Scientist: The target, a bacterial zinc-dependent protease, is: MADNWSHILALAQEEVRATLDELPSELRERALPLPVVYERVPNEALVADAIEPDTLGLFVGEAFPDGEGGPSPLPPQIILFLENLWDFAEGDEEVYLDEVHVTYIHELGHYLGLNEEELDARGLL

The starting nanobody is: QLQLQESGPGLVKPSETLSLTCTVSGGHGSHLFRFLGWIRQPPGKGLEWIGHIIFSLFPKYNPSLENRVTISVDTSKNQFSLKLSSVTAADTAVYYCARLLRRSNRPHHRGQGTLVTVSS

The predicted pose of the binder on its target:
């Protein structure tokens, strides 16, 4: 069976770029340097660290501007779990793109220190 | 596959509270209530969005109804509910629970619907 990965990856990359373009310039400037990593599903280390296998996205590292954590070994980044997002969407591309956007914004909120209500008030959810 | 089933009284008196429950099954576990919500269709009219849950528990409501509407989640029963207070005949409609798309508030998946009539 043909692997759907390159298709869902391309869709997710395009949607994340579109989402970044929608941000107010202040937030976009903070979001642009934050890496976005695309994985199929959480890896063994994450699952061992109690991350649910069906997790859709994850922010790791220190929130802005507190990059000073001393003992934190991880640079800040967002991870999107694209096979989980595709499974959530049940193969519907419109649902998939919608969930990529929303999941990215939610995880970006952890970096920016914005909760769901504050993100929604900015029209981002 | 996600399955949604509405339940509740079909007749409500004016000025009372309309109360409906949606039972959710067959979805993705830790994300079961994501973007689930309520829409309605008054007789002879189009669908009207009532409100939905963004992520786990944060509700967003139609501004025209927000003073009268509450959506609540009971994760122990895999249910979420609608309460609409101070009803009038204008609230007579077929009510659906649904998973909604953010960009259009359009139902992607919905229950079969339940008619609620507001009448003396």
């Amino acid at each position: 069976m043909a692997d759907n990965w390159s298709h869902i990856l391309a869709l997710a990359q395009e949607e994340v770029r579109a989402t970044l373009d929608e941000l107010p310039s202040e937030l976009r400037e903070r979001a642009l340097p934050l890496p976005v990593v695309y994985e199929r599903v959480p890896n063994e280390a994450l699952v061992a660290d109690a991350i649910e296998p069906d997790t859709l996205g994850l922010f790791v590292g220190e929130a802005f501007p507190d990059g000073e954590g001393g003992p934190s070994p991880l640079p800040p980044q967002i991870i999107l779990f694209l096979e989980n997002l595709w499974d959530f969407a049940e193969g519907d591309e419109e649902v998939y793109l919608d969930e990529v956007h929303v999941t990215y914004i939610h995880e970006l909120g952890h970096y920016l220190g914005l909760n769901e209500e504050e993100l929604d008030a900015r029209g981002l959810l | 596959q996600l399955q949604l089933q509405e339940s509740g009284p079909g007749l409500v008196k004016p000025s009372e509270t309309l109360s409906l429950t949606c039972t959710v099954s067959g979805g993705h576990g830790s994300h079961l209530f994501r973007f689930l919500g309520w829409i309605r269709q008054p007789p002879g009219k189009g669908l009207e969005w009532i409100g939905h849950i963004i992520f786990s528990l944060f509700p967003k409501y139609n501004p025209s109804l927000e003073n009268r509407v509450t959506i609540s989640v009971d994760t122990s029963k895999n249910q979420f509910s609608l309460k609409l207070s101070s009803v009038t005949a204008a609230d007579t409609a077929v009510y659906y629970c649904a998973r909604l798309l953010r960009r259009s508030n359009r139902p992607h998946h919905r229950g079969q619907g339940t008619l609620v009539t507001v009448s003396s």

Numbering each chain sequentially, where do they meet?

Colleague: On a largely helical, acidic surface. The binder's CDR1 reaches target Asp54, Phe88 and Glu99, CDR2 lies against target Val102, His106, Glu116 and Leu125, and CDR3 meets target Glu15, Val95 and Asp98. Both the structures and each change's effect on binding are computed, not measured.

Scientist: What do Phe35Asn, Phe55Thr and Leu101Asn do, one in each binder CDR?

Colleague: Computed binding goes down. The original side chains cover target residues including Val95, Val102 and Leu125. Lost hydrophobic contact may matter, but the variant has no reliable pose to show it.

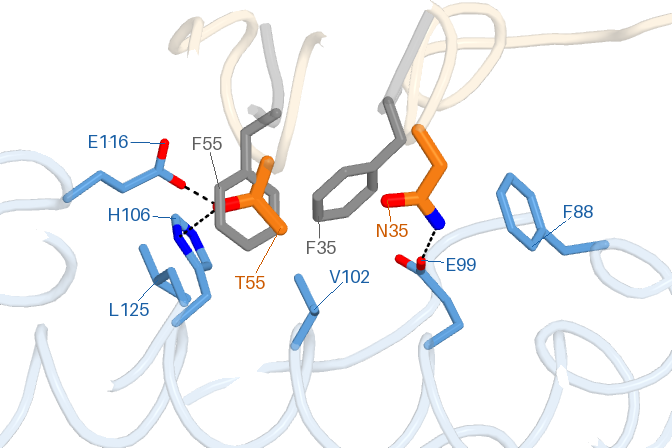
Phe55Thr and Phe35Asn near target Val102 and His106, with old side chains gray, new ones orange and target residues blue. Throughout, dashed lines are the polar contacts of just the one model drawn; the discussion ignores those that don't recur across predictions.

Scientist: And Arg99Pro with Arg106Ile, in CDR3?

Colleague: That ranks far worse. Binder Arg99 rests on target Phe88, while binder Arg106 has no steady partner. Proline could distort the loop, though the new arrangement is uncertain.

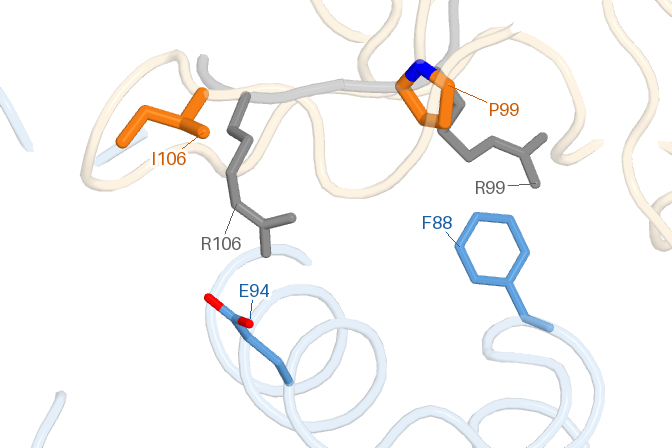
Arg99Pro and Arg106Ile with target Phe88 and Glu94.

Scientist: What about His28Ser and Arg34Tyr in CDR1, plus Ile54Leu in CDR2?

Colleague: Predicted affinity falls sharply, and no dependable pose emerges. Originally, binder His28 touches target Asp87 and Phe88, and binder Ile54 touches target Leu125. Binder Arg34 forms a salt bridge with target Glu99 and a hydrogen bond with target Thr103. Tyrosine cannot supply that charge, one plausible cost.

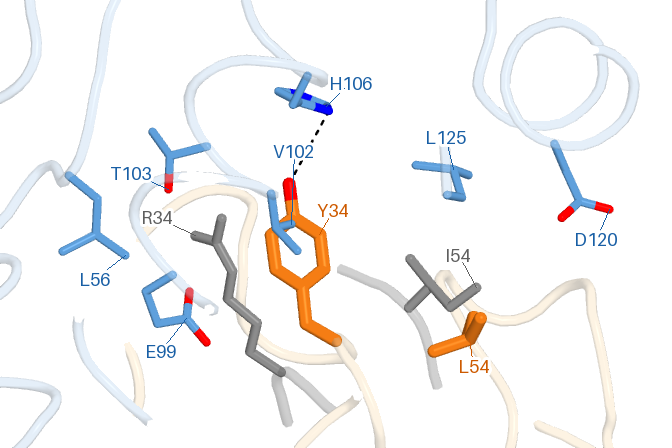
Arg34Tyr and Ile54Leu with target Glu99, Thr103 and Leu125.

Scientist: How do His31Thr, Phe55Tyr and Arg106Lys fare?

Colleague: They rank worse. In CDR1, His31 hydrogen-bonds to the backbone of target Asp54 and lies against target Leu56 and Phe88. Threonine may not reach as far, and tyrosine's hydroxyl may crowd binder Phe55's site, but the model cannot place this variant reliably.

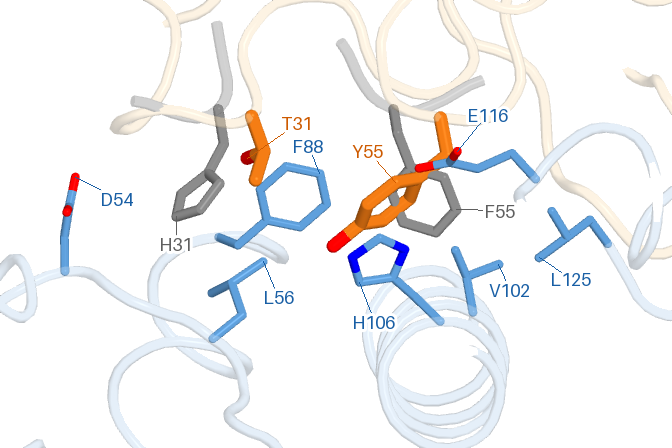
Phe55Tyr and His31Thr with target Asp54, Phe88 and His106.

Scientist: Phe35Thr with Arg99Tyr?

Colleague: The pair is predicted to diminish binding. It replaces side chains touching target Val102 and Phe88, respectively. With no trustworthy pose, the cause stays open.

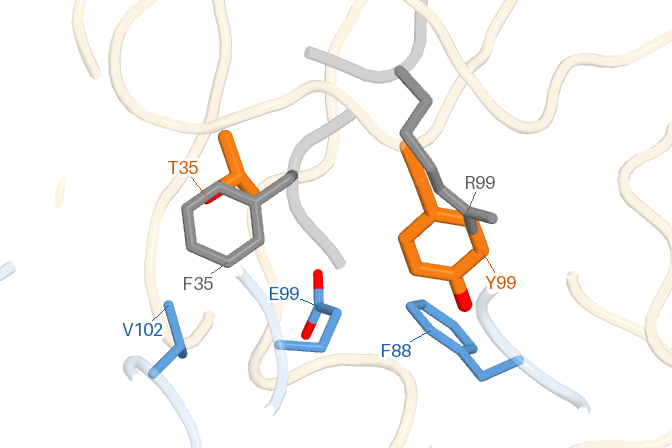
Arg99Tyr and Phe35Thr with target Phe88 and Val102.

Scientist: What happens with Arg34Ala and Arg106Gly?

Colleague: Computed binding goes far down. The pose is unresolved, but alanine cannot reproduce binder Arg34's bonds to target Glu99 and Thr103, and glycine might also loosen CDR3.

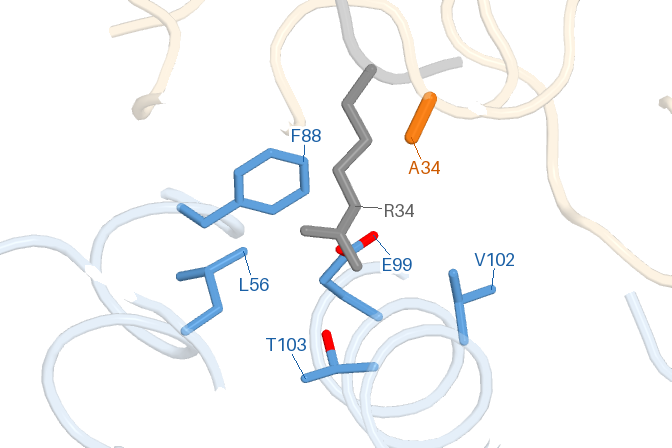
Arg34Ala with target Phe88, Glu99 and Thr103.

Scientist: And His31Arg, Phe58Leu and Leu101Thr?

Colleague: This variant ranks far worse. Besides changing binder His31, it replaces the CDR2 ring against target Glu117 and the CDR3 leucine against target Glu94 and Val95. No clear binding geometry remains to explain the drop.

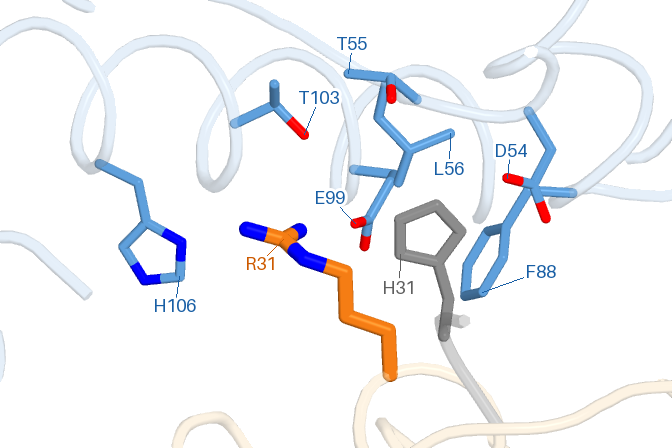
His31Arg with target Asp54, Leu56 and Phe88.

Scientist: How about His31Ile with Arg103His?

Colleague: Predicted affinity falls steeply. In CDR3, Arg103 forms salt bridges with target Glu15 and Asp98. Histidine is shorter and mostly neutral, and isoleucine's side chain cannot hydrogen-bond to target Asp54. Both losses are plausible, though the pose is uncertain.

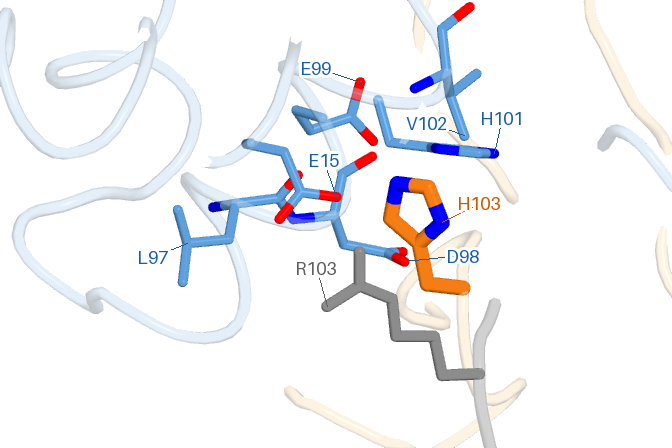
Arg103His, with the variant laid onto the earlier design's pose, near target Glu15 and Asp98.

Scientist: Ile54Val and Leu101Asp?

Colleague: They rank worse, without a convincing pose. Valine trims a side chain that touches target Leu125, while aspartate may be repelled by target Glu94 and Asp98.

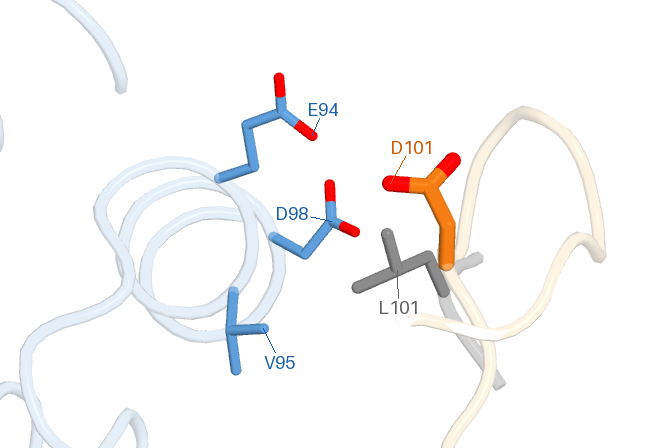
Leu101Asp with target Glu94, Val95 and Asp98.

Scientist: What of Phe55Leu with Arg103Asn?

Colleague: Computed binding stays about level, and the starting sequence remains the working design. Leucine keeps the ring's contacts with target Val102, His106 and Glu116, but not Leu125. Asparagine gives up the salt bridges to target Glu15 and Asp98. So neither the ring nor those bridges looks indispensable, at least in this combination.

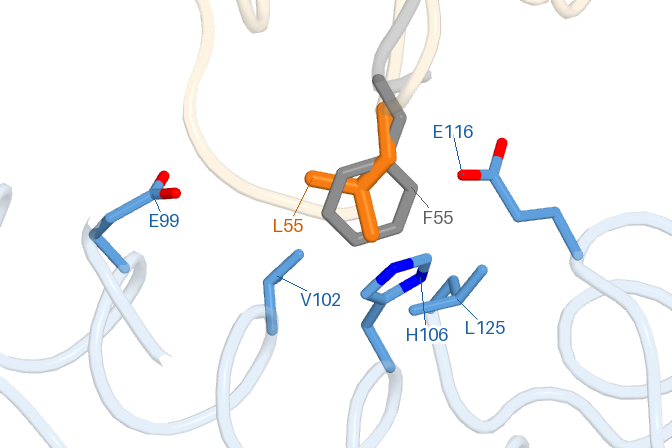
Phe55Leu with target Val102, His106, Glu116 and Leu125.

Scientist: And Phe35Gly, Phe55Thr and Asn105Lys?

Colleague: Predicted affinity rises greatly, and this becomes the working design. Where phenylalanine offered only packing, binder Thr55 hydrogen-bonds to target His106 and Glu116, also engaging the latter through its backbone. Binder Gly35 gives up contact with target Val102, and position 105 in CDR3 has no steady partner before or after. Elsewhere, binder Lys60 gains a hydrogen bond to target Leu125's backbone, binder Arg102 shifts from target His101 to Val102, and binder Arg103 settles against that histidine.

Phe55Thr also appears in a variant that ranks worse, so context seems to matter. Glycine may make room for threonine to reach its polar partners, and lysine may suit the acidic surface, but no edit is isolated.

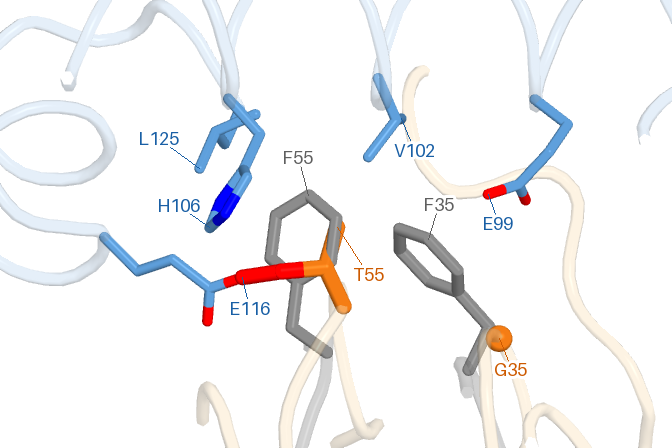
Phe55Thr and Phe35Gly with target Val102, His106 and Glu116.

Scientist: From there, what do His28Ser and Ile54Leu do?

Colleague: Computed binding goes down. Binder position 28 trades contact with target Glu90 for Phe88, and position 54 keeps target Glu116 but loses Leu125. Binder Ser56 gains a backbone hydrogen bond to target Glu116, apparently too little compensation. Isoleucine's branching may fit this spot better.

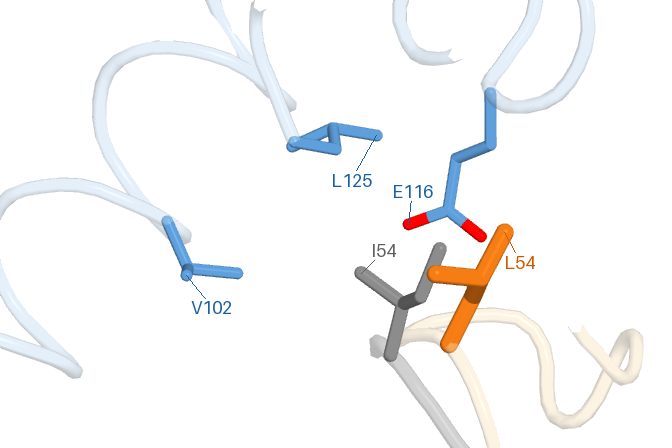
Ile54Leu with target Glu116 and Leu125.

Scientist: Gly29Arg and Arg34Lys, both in CDR1?

Colleague: The variant ranks worse. Binder position 29 only grazes target Asp54 either way. Lysine preserves the salt bridge to target Glu99 but loses the hydrogen bond to target Thr103, and binder His31 and Lys60 lose their bonds to the target's backbone. Charge alone may not replace arginine's broad hydrogen-bonding head.

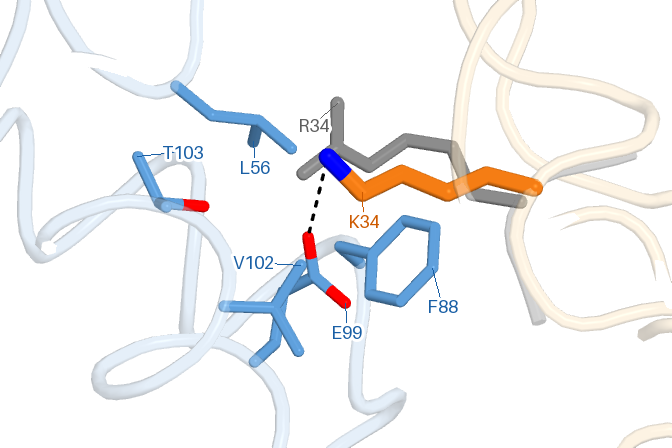
Arg34Lys with target Glu99 and Thr103.

Scientist: What about Ile54Leu with Ser56Arg, in CDR2?

Colleague: That is predicted to diminish binding. Leucine only brushes target Glu116 and Leu125, where isoleucine sits snugly. Arginine exchanges serine's hydrogen bond to target Glu116 for contact with target His106. Either loss could contribute.

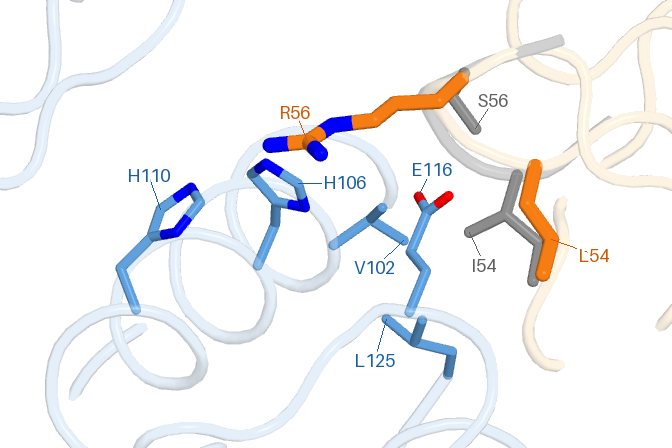
Ile54Leu and Ser56Arg with target His106, Glu116 and Leu125.

Scientist: And Gly26Glu, His31Thr and Thr55Ser?

Colleague: Predicted affinity falls. In CDR1, Glu26 loses glycine's faint contact with target Glu90, and Thr31 keeps target Leu56 but releases Asp54 and Phe88. Binder Ser55 merely skims target His106 and Glu116, so threonine's methyl may help orient its hydroxyl. Binder Lys60 and His108 also lose hydrogen bonds, although binder Gly29 gains one to target Asp54.

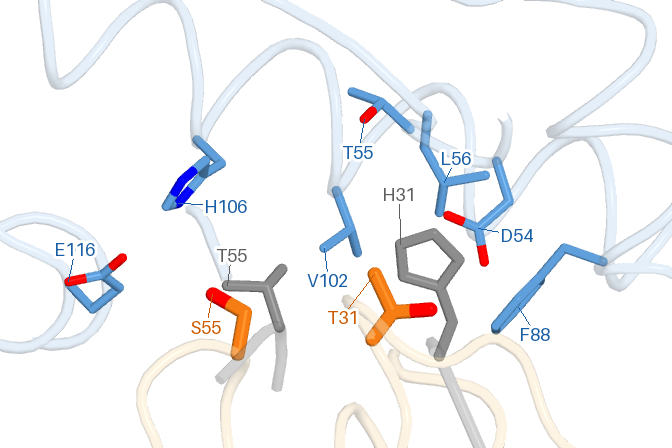
His31Thr and Thr55Ser with target Asp54, Leu56, His106 and Glu116.

Scientist: How does His31Arg with Arg34Leu compare?

Colleague: It ranks worse. Binder Arg31 retains only target Leu56, and binder Leu34 only target Phe88. The polar bonds to target Asp54, Glu99 and Thr103 disappear, suggesting that packing alone serves CDR1 poorly.

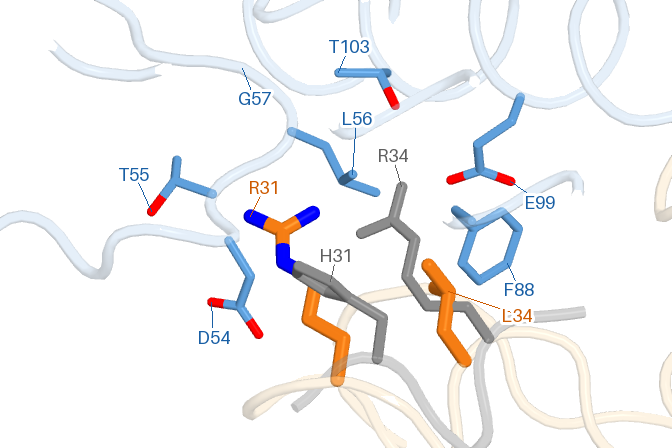
Arg34Leu and His31Arg with target Asp54, Phe88, Glu99 and Thr103.

Scientist: His31Asn with Leu101Asn?

Colleague: Computed binding goes up, and both edits join the working design. Binder Asn31 preserves the hydrogen bond to target Asp54's backbone and the contacts with target Leu56 and Phe88, its amide probably standing in for histidine's ring nitrogen. Binder Asn101 leaves target Glu94 and Val95 but stays against Asp98, while binder His108 moves from target Asp92 to Glu94, losing a hydrogen bond. A neutral amide may suit these acidic surroundings, but the contacts don't clearly explain the gain, and Leu101Asn also occurs in a variant that ranks worse.

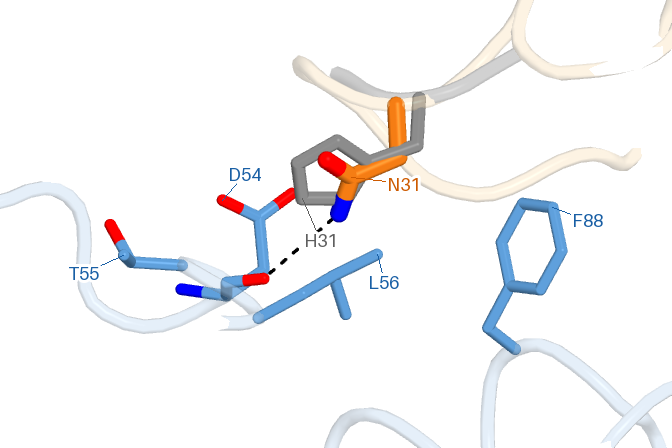
His31Asn with target Asp54, Leu56 and Phe88.

Scientist: Which design comes out best overall?

Colleague: The one carrying His31Asn, Phe35Gly, Phe55Thr, Leu101Asn and Asn105Lys. It ranks far better than the start, and its interface is confidently predicted: QLQLQESGPGLVKPSETLSLTCTVSGGHGSNLFRGLGWIRQPPGKGLEWIGHIITSLFPKYNPSLENRVTISVDTSKNQFSLKLSSVTAADTAVYYCARLNRRSKRPHHRGQGTLVTVSS

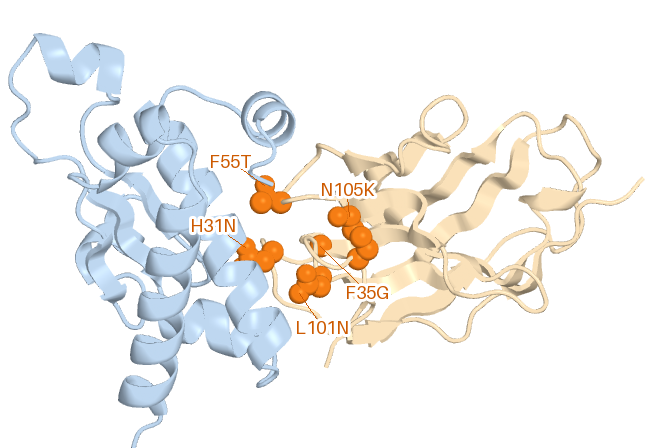
The whole final complex, with the target pale blue, the binder pale orange and side chains that differ from the start as orange spheres.

Scientist: So what does this target want from a binder?

Colleague: The predictions favor well-placed polar groups supported by packing. In CDR1, that means Arg34 linking target Glu99 and Thr103, and asparagine or histidine at 31 reaching target Asp54's backbone. These join binder His28 and Arg99 around target Phe88.

In CDR2, they favor Ile54 against target Leu125 and Thr55 bonding to target Glu116, in combination with binder Gly35 and Lys105. Binder Phe58 adds packing, and binder Lys60 pairs with target Asp120. In CDR3, neutral Asn101 sits beside Arg102 and Arg103, which between them pair with target Glu15, Asp98 and Glu99, though the second arginine seems replaceable in one combination.

They disfavor variants that replace binder Arg34 or Arg99, or that put threonine, isoleucine or arginine at binder position 31, leucine at 54, serine at 55 or aspartate at 101. Since those edits all come in combinations, each warning is an inference. Even on this acidic target, added positive charge does not reliably raise predicted affinity, and keeping the specific hydrogen bonds appears to matter more.